# Designing a minibinder for a Lactobacillus DUF4143 protein

A lone tyrosine stands among the leucines and isoleucines of a binding site on a DUF4143 domain-containing protein from Lactobacillus. Helices and loops form the site, and a 69-residue minibinder lays two helices against it.

Target sequence: MNGILESLLMYEAKPYDIHGREIVRSNSKYYVVDPGLRQLLLPDYQEDYGHIIENIVYLELKRRYLNVYVGQTSKLEVDFVALNNRNETRYFQVALTTLDENVLARELRPLKEIRDSYPKYLLTMDTFNKDANYDGIQKKNILDWLLEKD

Starting binder: MSLEELREQKRQLISLIIDLILDIPEVKRNHGDSERGKERIKQLIALIEVLVERLEEVEKEIKRAEREQ

All structures here are computer models of the binder with its target, and every outcome is predicted from them rather than measured. Each design mutates the baseline, meaning the best binder so far, and is compared with it. Mutations always refer to binder residues.

## 1. E56D

Q: What does E56D do in the binder's second helix?

A: The modelled interaction gets much weaker. Binder E56 hydrogen-bonds to target T127, including its backbone, and rests against T127 and F128, despite the like charge of nearby D126. Aspartate keeps the charge but is one carbon shorter, so it may fall short of those bonds. No reliable pose emerges to confirm this.

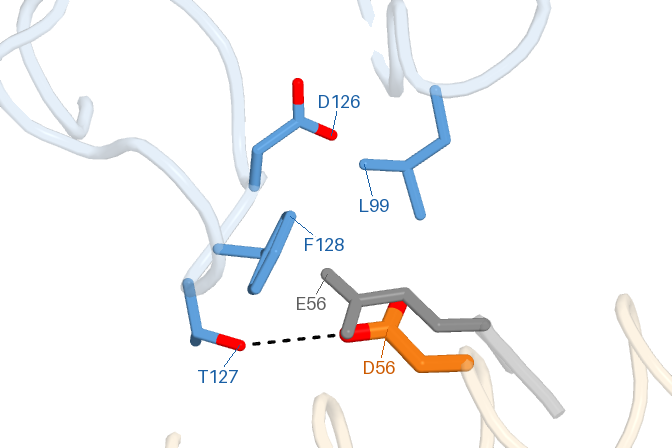
E56D near target D126, T127 and F128, with the old side chain gray, the new one orange and target residues blue. Only one of the repeated predictions is pictured each time, with dashes for its possible hydrogen bonds; the discussion ignores those that don't recur across predictions.

## 2. I14L+K28Q

Q: How does I14L+K28Q fare in the first helix?

A: It is predicted to bind worse. Leucine meets target Y49 and L96 just as isoleucine does. K28 grazes target L146 and L147, while the uncharged glutamine grazes only L147. These small differences do not reveal which mutation is responsible.

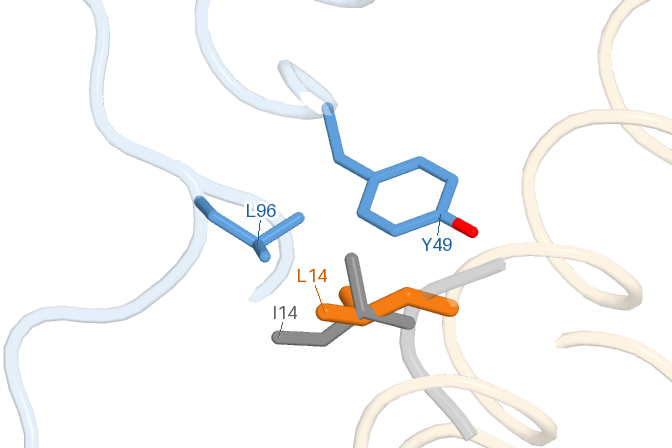
I14L beside target Y49 and L96.

## 3. E56S

Q: What happens with E56S?

A: This design is expected to be a weaker binder, and its placement is uncertain. Serine removes the like charge near target D126, but is probably too short to replace glutamate's hydrogen bonds to T127 or its contact with F128.

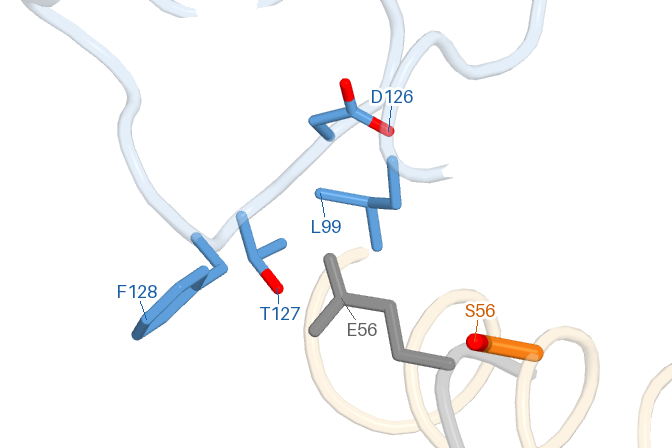
E56S with target D126, T127 and F128.

## 4. E53N

Q: What is the effect of E53N?

A: Predicted binding is worse. Binder E53 lies against target T127, whereas the asparagine variant has no dependable pose. Asparagine is shorter and less favorable in helices, and either property could matter.

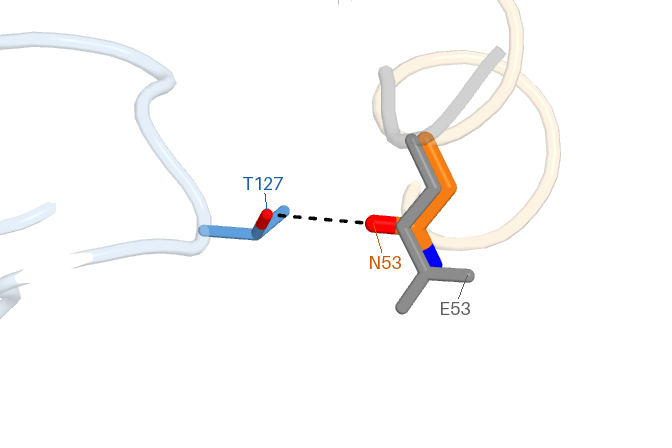
E53N next to target T127.

## 5. I21M+K63F

Q: Does I21M+K63F change anything?

A: The modelled interaction stays about as strong. The flexible methionine keeps isoleucine's contacts with target I56 and M125 and adds I53. Phenylalanine gives up the salt bridge from binder K63 to target D100 and finds no lasting partner. Elsewhere, binder I24 and P25 gain contacts while I14, S15 and V52 lose some, so the changes may offset one another.

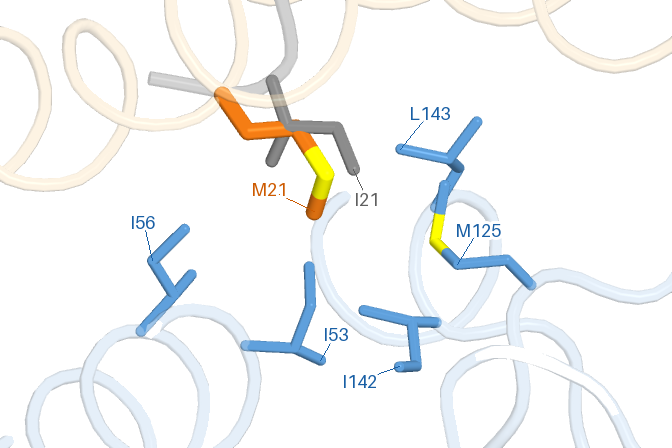
I21M among target I53, I56 and M125.

## 6. K63N

Q: What follows from K63N alone?

A: Predicted binding is essentially unchanged. The salt bridge to target D100 disappears, and asparagine makes no persistent contact. That bridge seems to contribute little, as is common for charge pairs exposed to water.

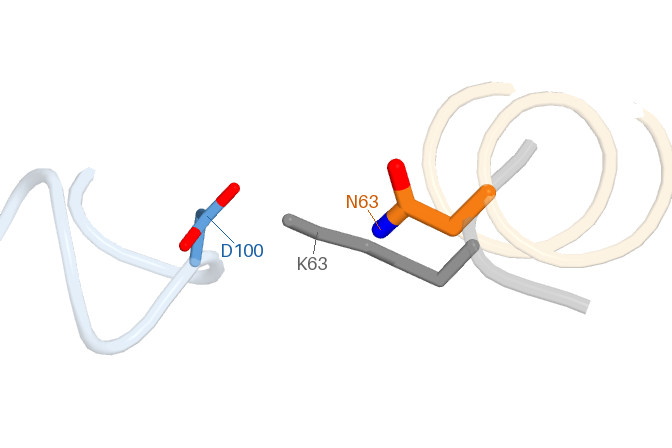
K63N near target D100.

## 7. E56Y

Q: How does E56Y compare with the baseline?

A: It is predicted to bind worse, with no trustworthy pose. Tyrosine has plenty of reach, but its rigid ring probably cannot reproduce glutamate's hydrogen bonds to target T127. Length alone appears insufficient.

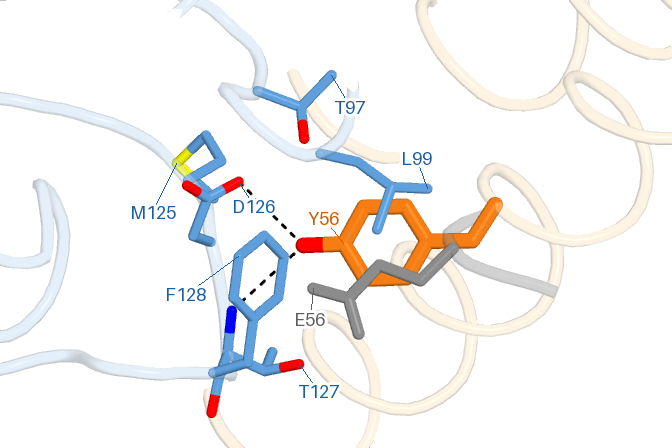
E56Y beside target D126, T127 and F128.

## 8. I18L+I24L

Q: What comes of I18L+I24L?

A: The design is expected to bind about equally well. L18 keeps the isoleucine's hydrophobic contacts with target Y49, I52 and I53. Position 24 trades a light touch on target L143 for packing against L147, while binder S15 stops leaning on Y49. Both mutations preserve size and nonpolar character, which may explain the tolerance.

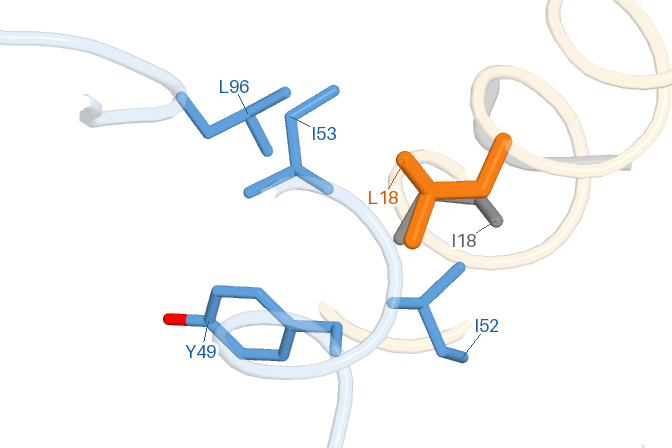
I18L against target Y49, I52 and I53.

## 9. I45V

Q: What does I45V do in the second helix?

A: The modelled interaction gets stronger, and this design becomes the baseline. Binder I45 packs against target L143 and L147, while valine, one carbon smaller, only brushes them. Reduced contact does not itself explain a gain, though the smaller side chain may let the helix settle more comfortably.

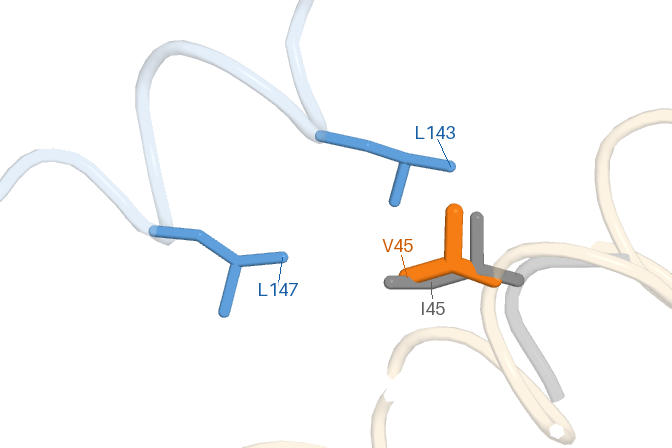
I45V facing target L143 and L147.

## 10. K60R

Q: How does the new baseline respond to K60R?

A: Predicted binding holds level, so the lysine stays. Both side chains are long and positive, and both rest on target L99, probably through their nonpolar stems.

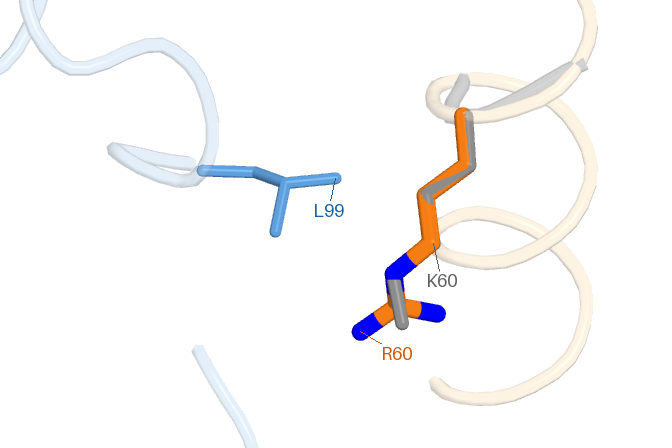
K60R alongside target L99.

## 11. E56S

Q: What does E56S do with V45 in place?

A: The design is expected to be a much weaker binder, again without a reliable pose. The valine evidently cannot compensate for removing the glutamate that hydrogen-bonds to target T127.

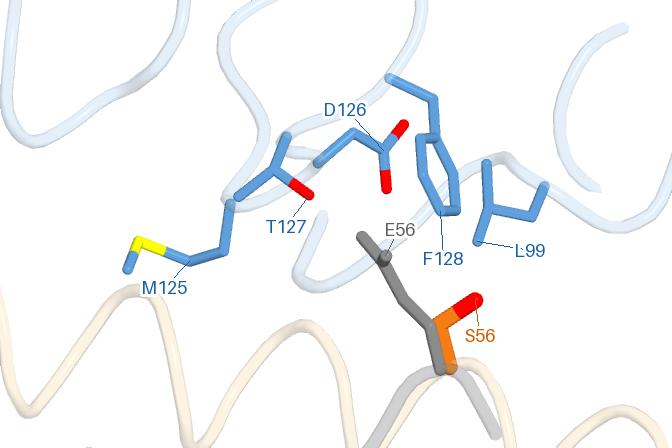
E56S near target L99, D126, T127 and F128.

## 12. I24V

Q: What is the result of I24V in the first helix?

A: It is predicted to bind better and joins I45V in the baseline. Binder I24 only skims target L143 and L147, but valine packs against L147, and binder V45 now settles onto L143. Leucine at 24 also reached L147, in a pair with no predicted gain, so the benefit may come from reduced bulk more than from that contact.

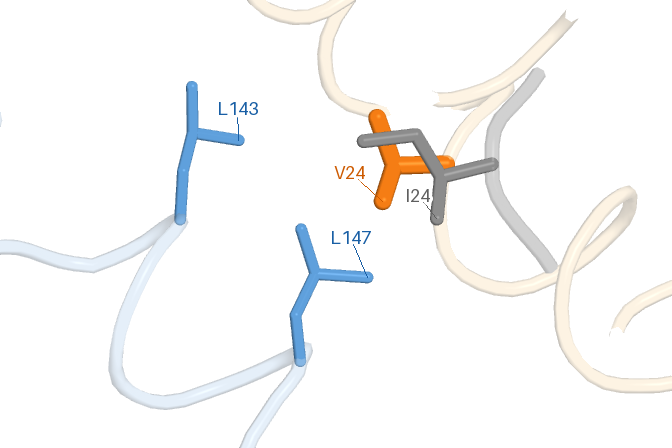
I24V near target L143 and L147.

## 13. I17F+E56L

Q: Where does I17F+E56L lead?

A: The modelled interaction gets weaker. F17 reaches target I53, whereas I17 has no stable contact. L56 cannot form glutamate's hydrogen bonds to target T127 and lies against L96 and T97 instead. The binder shifts, gaining contacts with target E47 and L147, while its I14, I18 and I21 lose their hold on L96, I53 and M125, respectively. The lost hydrogen bonds are a plausible cause, but F17 may contribute.

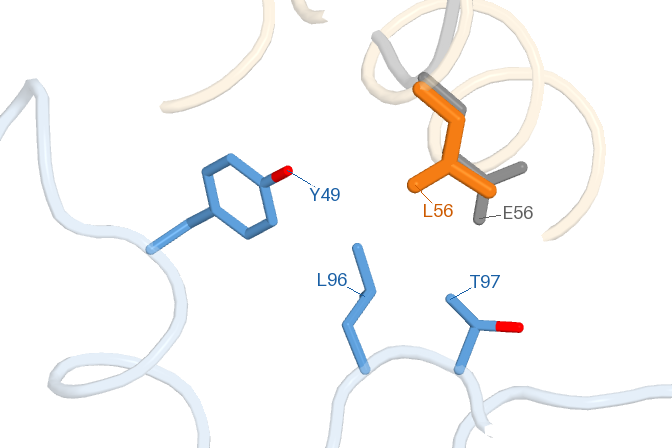
E56L with target Y49, L96 and T97, the old binder laid onto the new pose.

## 14. K60R

Q: What about K60R with both valines present?

A: Once more, predicted binding hardly moves. Arginine takes over lysine's contact with target L99 without finding another partner, and it is not carried forward.

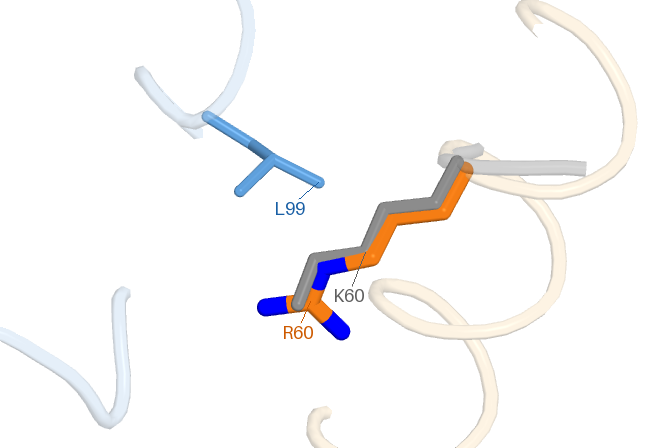
K60R next to target L99.

## 15. V52W

Q: How does V52W affect the second helix?

A: A weaker binder is expected. Binder V52 sits against target M125 and T127, while tryptophan keeps M125 and exchanges T127 for L96 and T97. Binder E53 loses T127, L55 loses L96, and E49 loses its salt bridge to target K130. The large ring seems to displace its neighbors from the surface.

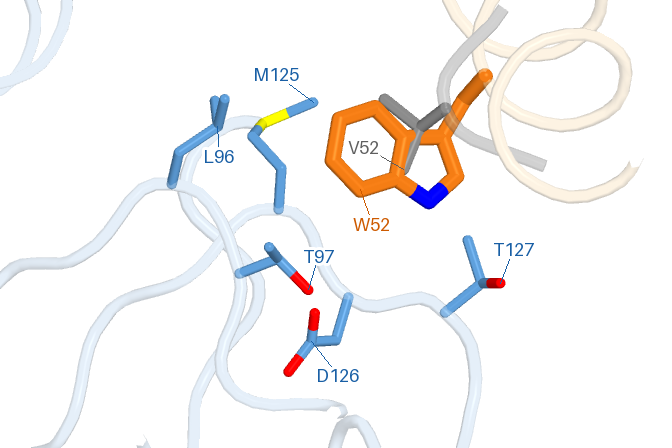
V52W among target L96, T97, M125 and T127.

## 16. I48M+K63Y

Q: What happens when I48M+K63Y is introduced?

A: The design is predicted to bind far worse. Methionine keeps isoleucine's contact with target L143, tyrosine loses lysine's packing and salt bridge with D100, and binder V24 comes away from L147. Earlier replacements of K63 were tolerated, which casts suspicion on I48M, but neither mutation is tested alone.

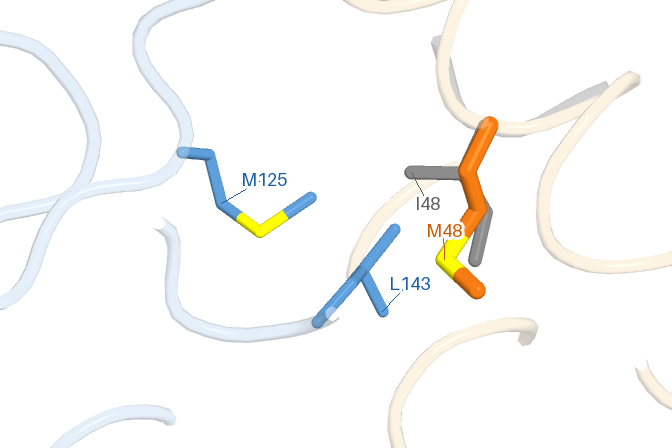
I48M beside target M125 and L143.

## 17. S15K+V52Y

Q: How does S15K+V52Y turn out?

A: The modelled interaction becomes much weaker, and no convincing pose is found. Binder S15 has no consistent contact in this baseline, while V52 nestles against target M125 and T127. Tyrosine may crowd that spot as tryptophan seems to, although the new lysine could share the blame.

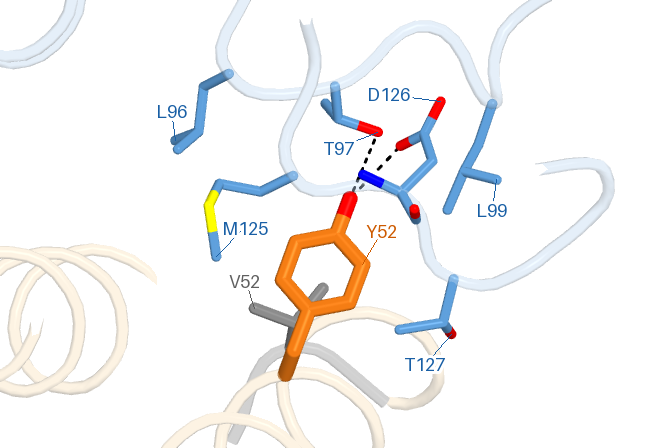
V52Y near target L96, M125 and T127.

## 18. I21T+L22I

Q: What does I21T+L22I do to the first helix?

A: This design is expected to be a stronger binder and becomes the baseline. The smaller, more polar T21 still contacts target I56 and M125. I22 keeps leucine's contacts with target P35 and I56 and adds I52. Binder V24 and P25 gain L146 and K28 gains L147, while V45 loses L143 and L55 loses L96. The first helix may sit more snugly, but the credit belongs to the pair.

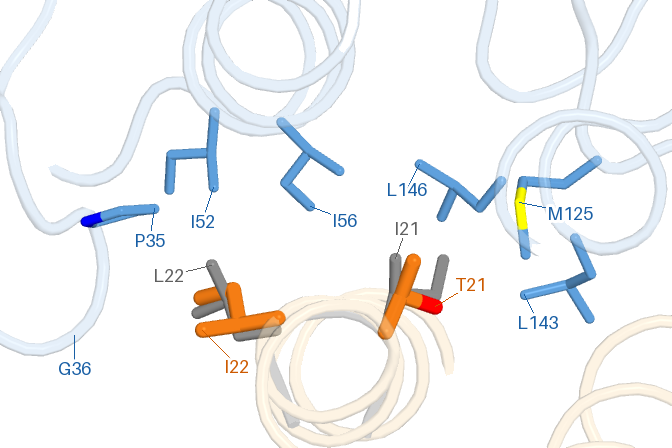
I21T+L22I with target P35, I52, I56 and M125.

## 19. E53K+K60R

Q: What is the effect of E53K+K60R?

A: Predicted binding is about the same, and the baseline stands. K53 rests on target T127 as glutamate does, R60 keeps L99, and binder I22 loses target I52. Since charge reversal is tolerated in this pair while asparagine is unfavorable, position 53 may depend more on length or helix preference than on charge.

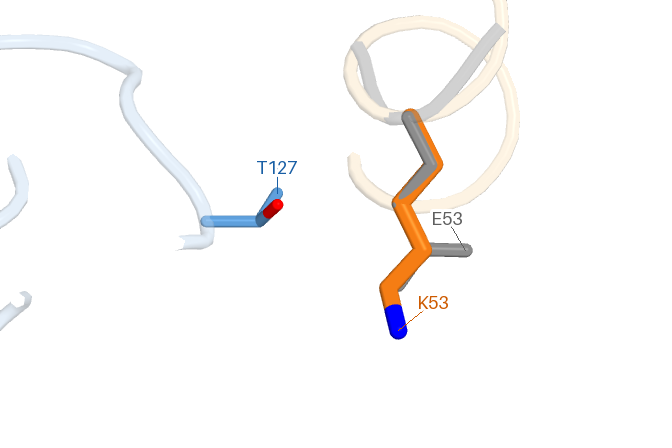
E53K beside target T127.

## The overall best design

Design 18 is the best, carrying I21T+L22I+I24V+I45V. It is predicted to bind far better than the starting binder, and its interface is modelled with confidence.

Final binder: MSLEELREQKRQLISLIIDLTIDVPEVKRNHGDSERGKERIKQLVALIEVLVERLEEVEKEIKRAEREQ

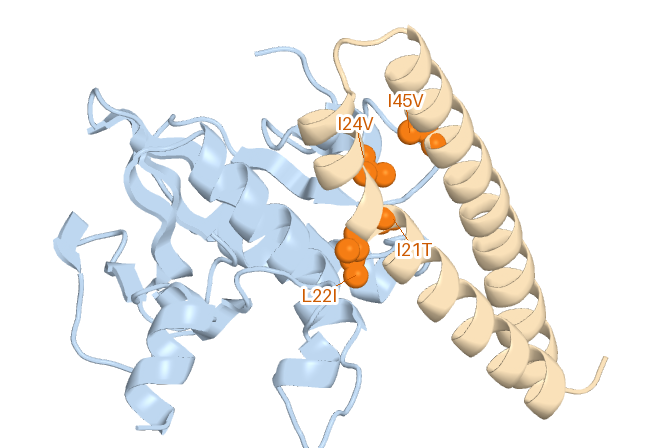
The final complex, with the target pale blue, the binder pale orange and side chains that differ from the start as orange spheres.

## What this target wants

The predictions favor glutamate at binder position 56, hydrogen-bonded to target T127 and resting against F128. Every design replacing it is expected to bind worse, despite the nearby negative charge of target D126. The same loop appears to suit a compact valine at binder position 52 and a long side chain at 53.

Along the first helix, the models favor aliphatic residues at binder positions 14, 18 and 22, covering target Y49, L96, I52, I53, I56 and P35. Threonine at 21, paired with isoleucine at 22, suits the patch around target I56 and M125.

Near target L143, L146 and L147, modest size is favored, with valine preferred over isoleucine at binder positions 24 and 45. Binder I48, on target L143, and K28, which finally hydrogen-bonds to the backbone of L146 and E148, seem worth keeping, though each was changed only in a pair. Position 60 accepts lysine or arginine, and the salt bridge from 63 looks dispensable.

The predictions argue against replacing binder E56, placing asparagine at 53 or putting large aromatic rings at 52. Added bulk brings no predicted gain in these designs, while each improvement includes a side chain made smaller.